A binder for this site on FabZ, the 3-hydroxyacyl-ACP dehydratase of Fangia hongkongensis, has to cover a surface where nonpolar side chains lie among charges, amides and exposed backbone. Covering the nonpolar parts is generally favorable, but any polar group buried along the way loses its water and needs a new partner.

The target sequence: MNHSLFNTKYLMTILPHRYPFLLIDKVTEFVPHELIVSVKNVTYNEWCFQGHFYENPIYPGVLLIESIAQSSIILFQESYKKNKIATSHNWVLVGIKSRFMSPVMPGDQVFFECRPIKMLSNGSIFLEAKALVNEKVVAKATLTVGQGKQGNEQDV

The starting design, an 84-residue minibinder: GKVSATIDGVTVTVPVNLPEDMSKMETYTIMFHAVKQFQASDKAKSPKLQKKAMELQMKIAEASETNDEKALKKLIEKHFKFKN

Backbone model:
Amino acid sequence: MNHSLFNTKYLMTILPHRYPFLLIDKVTEFVPHELIVSVKNVTYNEWCFQGHFYENPIYPGVLLIESIAQSSIILFQESYKKNKIATSHNWVLVGIKSRFMSPVMPGDQVFFECRPIKMLSNGSIFLEAKALVNEKVVAKATLTVGQGKQGNEQDV
Amino acid sequence: GKVSATIDGVTVTVPVNLPEDMSKMETYTIMFHAVKQFQASDKAKSPKLQKKAMELQMKIAEASETNDEKALKKLIEKHFKFKN
């Protein structure tokens, strides 16, 4: 039995994202400030396959990146919660670099590993992340995540 | 628990839950939080203290970036106190 630390319903209490843009299903591992492992089950019923690509369903790499970003938000929200430190809910993806090694397809279960590496002078955190299918790396990313102003990311 | 940040003899103390085995990233996060609360405090409104708090944030980031445990230890000894 796959142990779920945070199911979808719990994630909805942390993330503002909703259908069709809540792009992680559960969290299976959480070490405060050090690691999160989250999961997205990719099915043919995903809305993106209407156009990506017509008769050749390949899960968009940019949606893997969004799943990684959402996973990092959960990591920080839950880590700060454990320390009883208040956070804003306006998390900002400041920067990202990514590389895609293999396509993700309907039927794949994707694991996202996110590891904080260092803190920046403005309080943003630099992270390394991987997406894995069947224990093989299908994508790598580095990202910088910070807290935005009251309002949200769209105000900029 | 709590953490105190001290700059030029001025101390601001904030509540925080401190686990027994804090990782380095957790330690940096709590230190940074304490400095932010120092900056928000009525005790630290002077431009001089604000500048020194910003410099301290930069030193925390530098220690984190270089994974410099010696620098981390020195920063804690000079500026921070963690109490359960």

Every structure and outcome here was computed, so the gains and losses are predictions of binding and none was measured.

At the start, the binder's Val16 and Asn17 lay along the target's Lys82 to Ile85. Ser23, in a loop, and Glu26, in the first helix, hydrogen-bonded to the target's Glu34 and Asn83, respectively. The rest of that helix and the second helix covered the target's Pro116 to Gly123. A script chose the replacements, and each variant was built on and compared with the working design, the best one up to that point.

P19F/A61G left predicted binding about unchanged. The binder's loop residue Pro19 had only grazed the target's Asn83, whereas Phe19 rested against Lys82. In the second helix, Gly61 gave up the packing of alanine against the target's Leu120 and Ser121. The two effects may have been small or may have cancelled, and neither replacement was kept.

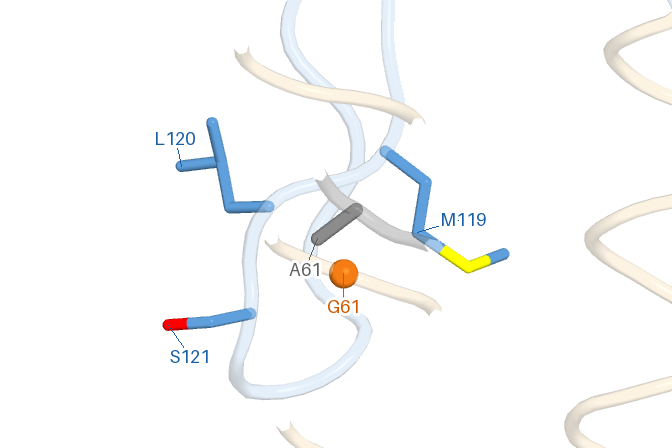
A61G beside the target's Met119, Leu120 and Ser121, with the old side chain gray, the new one orange and target residues blue. Here and below, any dashes link polar atoms that lie close in one sampled model; the text counts only contacts that most of the models share.

E26L/F32T produced a large predicted loss. Leu26 still lay against the target's His33 and Asn83, but it could not make the glutamate's hydrogen bond to Asn83. Further along the first helix, Phe32 had covered the target's Met119 and the Ser121 to Gly123 turn, while the smaller threonine scarcely reached Met119. The binder's Val16 also left the target's Ile85. Either replacement could account for the loss.

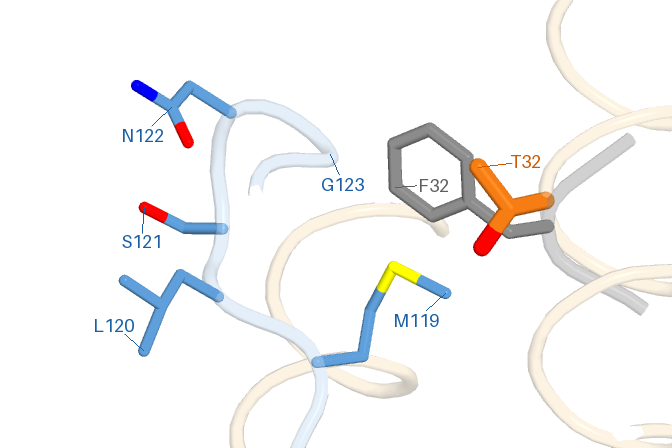
F32T near the target's Met119 to Gly123.

With T29Y/S64Y, the predicted loss was again large. No reliable pose emerged, so the new contacts were unknown. The binder's Thr29 had sat against the target's His33 and Tyr80, and Ser64 had hydrogen-bonded to the backbone of Met119. Both were small residues close to the target, and a tyrosine probably did not fit at one or both positions.

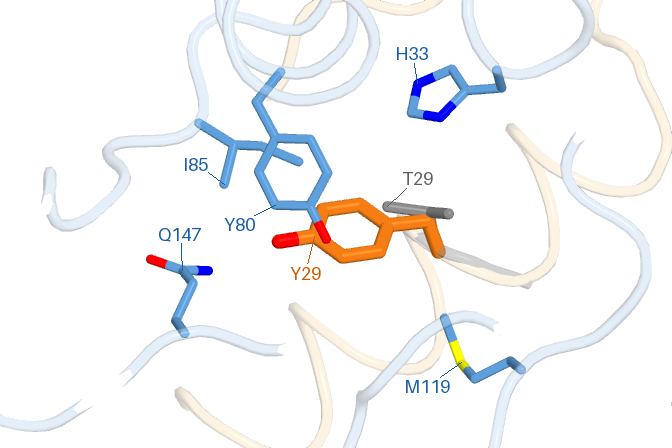
T29Y laid onto the earlier design's pose, with the target's His33, Tyr80, Ile85, Met119 and Gln147.

M25A/F32L also gave a large predicted loss, and the model could not place this binder with confidence. Met25 had stretched across the target's Pro116, Lys118 and Ile125, a span too long for alanine. Leu32 kept the nonpolar character of phenylalanine but lacked its flat ring. Weakening two packing sites together was a plausible cause.

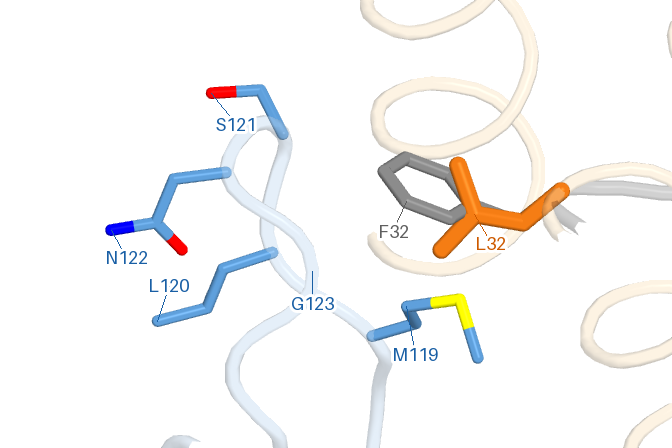
F32L with the target's Met119 to Gly123.

F32H/E65D brought a predicted gain and became the working design. The binder's His32 kept a flat ring against the target's Met119, Asn122 and Gly123, although it no longer packed against Ser121. An imidazole may suit this polar turn better than a phenyl ring does. In the second helix, Asp65 preserved the salt bridge to the target's Lys118 with a shorter, less flexible side chain. The gain could not be assigned to either replacement alone.

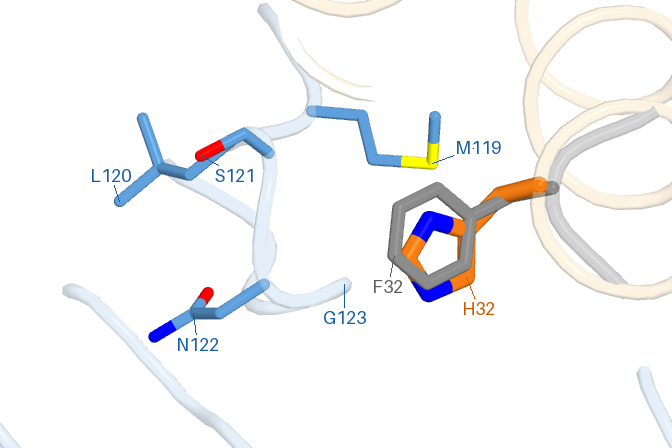
F32H alongside the target's Met119 to Gly123.

S23H/Q57L led to a large predicted loss. The binder's His23 remained against the target's Glu34 but lost the hydrogen bond that serine had made. Leu57, in the second helix, only brushed the target's Ser121, as glutamine had, and the binder's Thr29 took over a Met119 contact from Tyr28. The likeliest cause was a carboxylate left covered without its partner.

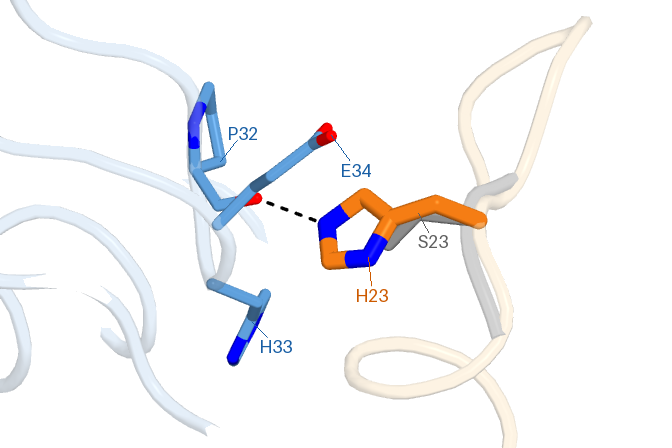
S23H next to the target's Pro32, His33 and Glu34.

T29V/Q57K yielded a predicted gain, and both replacements were carried forward. Valine has nearly the shape of threonine, with a methyl in place of the hydroxyl. Val29 kept the contacts with the target's His33 and Tyr80 and added Met119, which suggested that this spot suited a compact nonpolar group. The binder's Met25 moved from the target's Ile125 to Ile117, and Tyr28 eased away from Met119. Lys57 stayed at the fringe near Ser121, though a contribution from its charge could not be excluded.

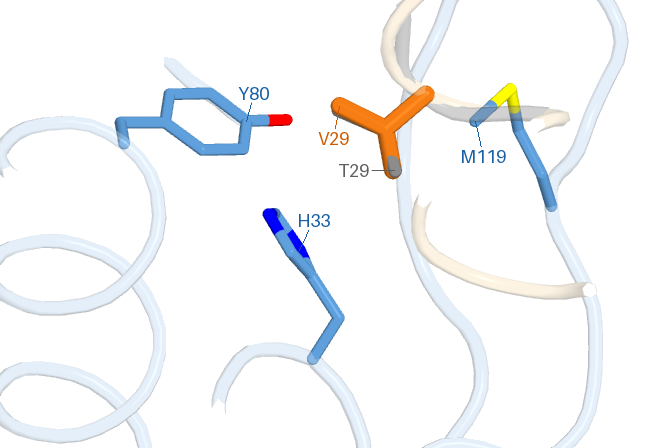
T29V among the target's His33, Tyr80 and Met119.

A large predicted loss followed E26K/S64A. Lys26 reversed the charge and lay against the target's Pro32 and His33, abandoning Asn83. Ala64 had no hydroxyl to offer the backbone of the target's Met119. The binder's His32 picked up a hydrogen bond to the Ser121 backbone, but this apparently did not make up for losing polar anchors on both helices.

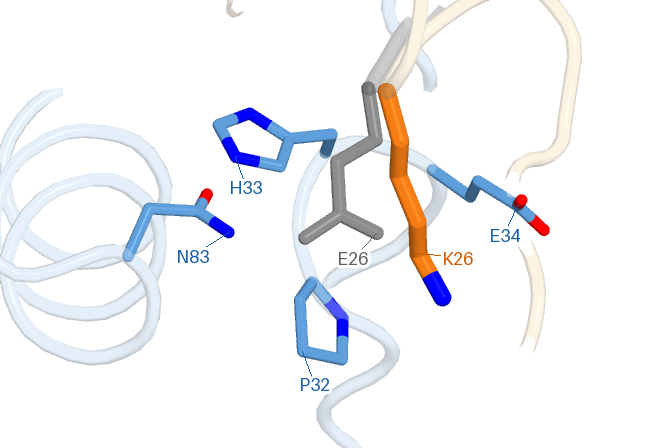
E26K with the target's Pro32, His33, Glu34 and Asn83.

N17F/M58I made essentially no difference to predicted binding and was not kept. Phe17 lost the asparagine's hydrogen bond to the backbone of the target's Lys82, but packed along Lys82 to Lys84 and retained its own backbone bonds to Asn83. Those bonds need no particular side chain, which probably explained the tolerance. In the second helix, Ile58 was as marginal to the target's Ser121 as methionine had been.

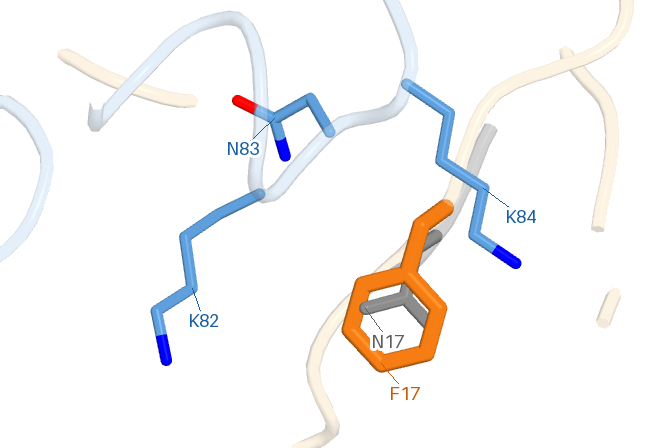
N17F along the target's Lys82, Asn83 and Lys84.

Y28R/M58R likewise came out about level in the prediction, so the working design stood. Where the binder's Tyr28 had grazed the target's Met119, Arg28 packed against it and hydrogen-bonded to the backbone of Met119 and Leu120. Meanwhile the binder's Ser64 lost its own bond to Met119, and Ala61 lost contact with Leu120. It looked like one donor substituting for another, with Arg58 still peripheral.

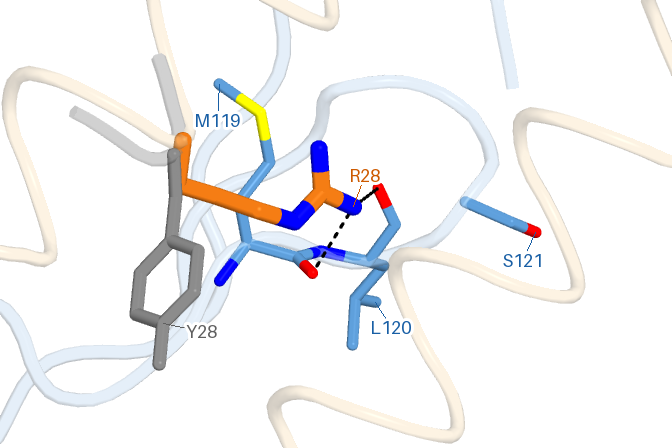
Y28R by the target's Met119, Leu120 and Ser121.

For S23H/E26L, the prediction was a large loss. Both new side chains still touched the target residues their predecessors had, but the hydrogen bonds to Glu34 and Asn83 were gone. The pose shifted, and the binder's Val16 came off the target's Ile85. Each replacement had already appeared in a losing pair, which strengthened the inference that simple contact could not stand in for these bonds.

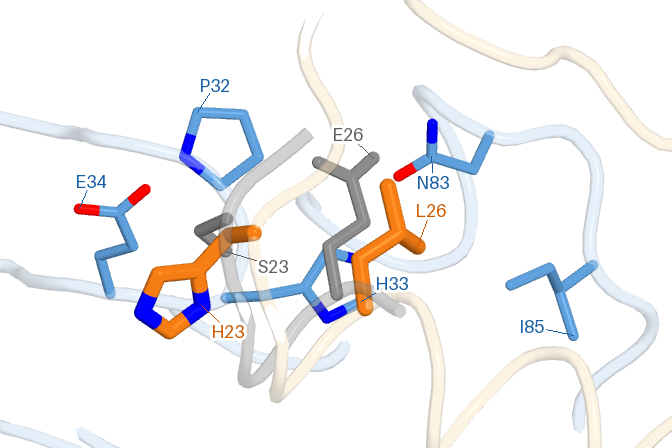
E26L and S23H with the target's Pro32, His33, Glu34, Asn83 and Ile85.

K57Y/D65S resulted in a large predicted loss. Tyr57 packed against the target's Ser121, which lysine had hardly reached. Ser65 stayed beside the target's Lys118 but, being neutral, could not form the salt bridge. The missing charge pair was the more obvious explanation, although the ring at 57 may also have been unwelcome.

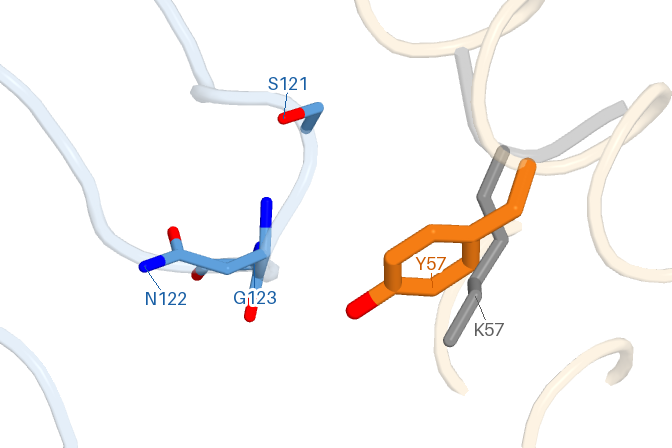
K57Y near the target's Ser121, Asn122 and Gly123.

H33Y/A61T came with a large predicted loss as well. The binder's Tyr33 still met the target's Ile85, and Thr61 still met Leu120 and Ser121, so the direct contacts explained little. Nearby, the binder's His32 traded packing against Asn122 for hydrogen bonds to the backbone of Ser121 and Gly123, and Ser64 lost its bond to Met119. A branched residue at 61 may have nudged the second helix out of position.

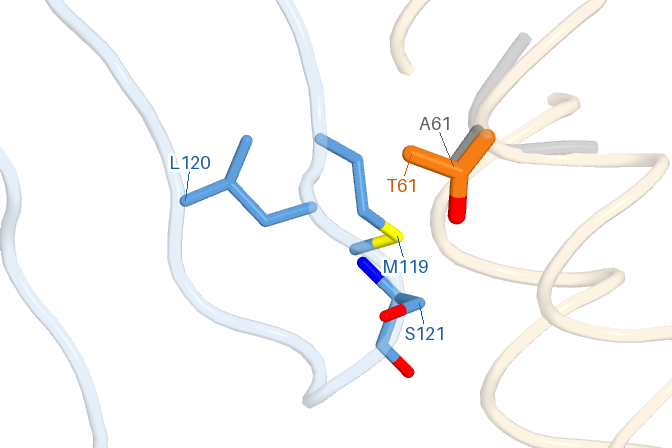
A61T against the target's Met119, Leu120 and Ser121.

E26F/D65E registered a large predicted loss. Glu65 restored the starting residue and kept the salt bridge with the target's Lys118. Phe26 lay against the target's His33 and Asn83 without a hydrogen bond. New packing appeared elsewhere, but the binder's Val16 left Ile85 and Val29 left Met119. Suspicion fell mainly on position 26, where leucine and lysine had also accompanied losses, though the longer acid at 65 may have cost something.

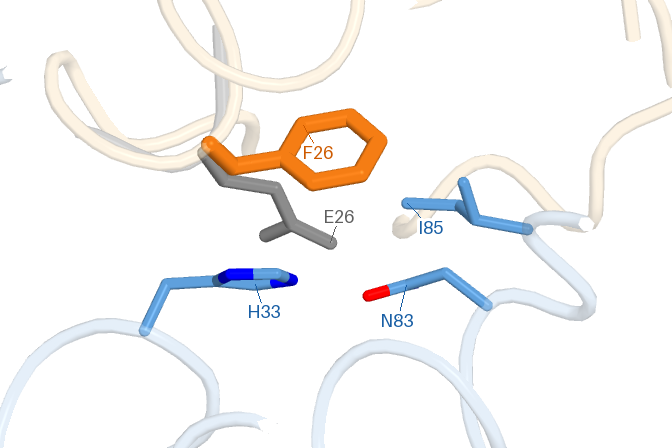
E26F with the target's His33, Asn83 and Ile85.

P19R/Y28L delivered a predicted gain and became the working design. Arg19 reached the target's Pro32, a contact that the binder's proline had lacked. Leu28, like the tyrosine before it, only skimmed the target's Met119. The binder's Ile30 gained contact with Asn83, while Met25 lost Ile117. A longer reach from the loop or less bulk at 28 may have let the first helix settle, but the contacts did not decide the matter.

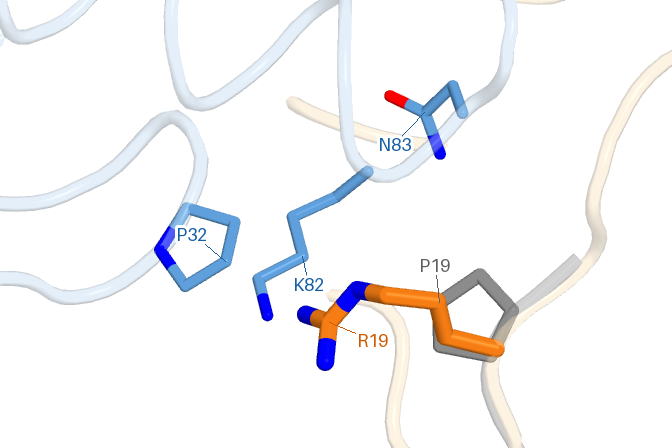
P19R with the target's Pro32, Lys82 and Asn83.

S23N/K57H gave a plain predicted loss. Asn23 kept a hydrogen bond to the target's Glu34 and added one to the Pro32 backbone, while His57 packed against Ser121. However, the binder's Ser64 stopped packing against Lys118 and Met119, and Val16 drew away from Asn83. Larger residues at 23 and 57 may have disturbed the fit despite their new contacts, and neither was kept.

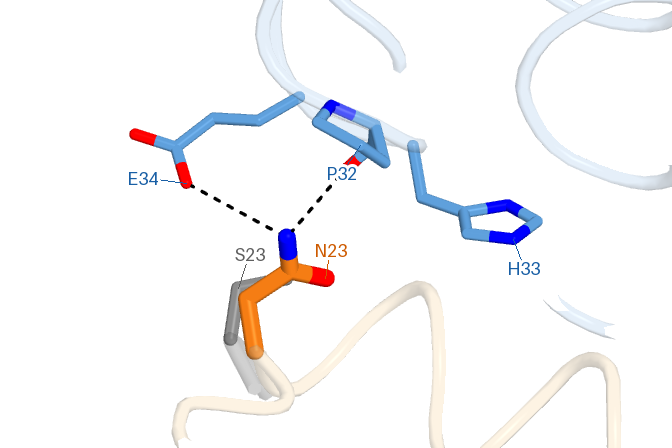
S23N beside the target's Pro32, His33 and Glu34.

The best design overall therefore combined F32H/E65D, T29V/Q57K and P19R/Y28L. It had a confidently modelled interface and showed a large predicted gain over the start.

Its sequence: GKVSATIDGVTVTVPVNLREDMSKMETLVIMHHAVKQFQASDKAKSPKLQKKAMELKMKIAEASDTNDEKALKKLIEKHFKFKN

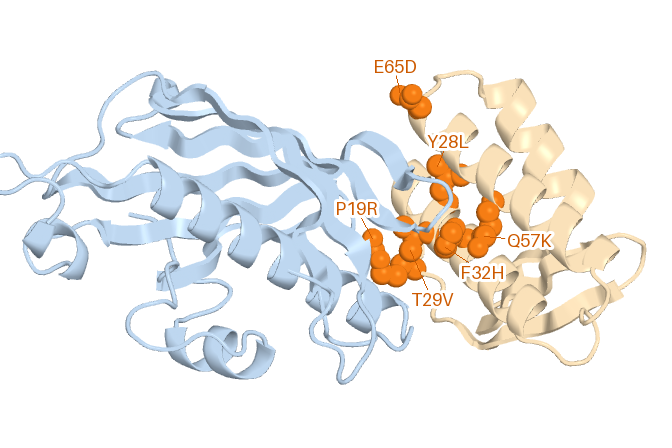
The whole final complex, with the target pale blue, the binder pale orange and the side chains that differ from the start as orange spheres.

Since every variant changed two residues, the preferences at single positions remained inferences. The predictions favored a set of well-matched polar partners: the binder's Ser23 for the target's Glu34, Glu26 for Asn83, Ser64 for the Met119 backbone, and an acid at 65 for Lys118, with aspartate in the best design. Between them, they favored packing of the right size, with Met25 across the target's Pro116 and Lys118, a compact nonpolar Val29 against His33, Tyr80 and Met119, a flat His32 over the Asn122 turn, and a small Ala61 beside Leu120.

At the edge, the binder's Val16 and His33 covered the target's Ile85, and the backbone at 17 bonded to Asn83. Positions 17, 19, 28 and 58 appeared more tolerant, with Arg19 and Leu28 the favored pair. The changes to avoid, by these predictions, were removing the acid at 26 or 65, enlarging 23, 61 or 64, putting a ring at 29 or 57, shortening 25 and giving up the ring at 32. Extra contacts brought no predicted gain when they came at the expense of an established hydrogen bond or salt bridge.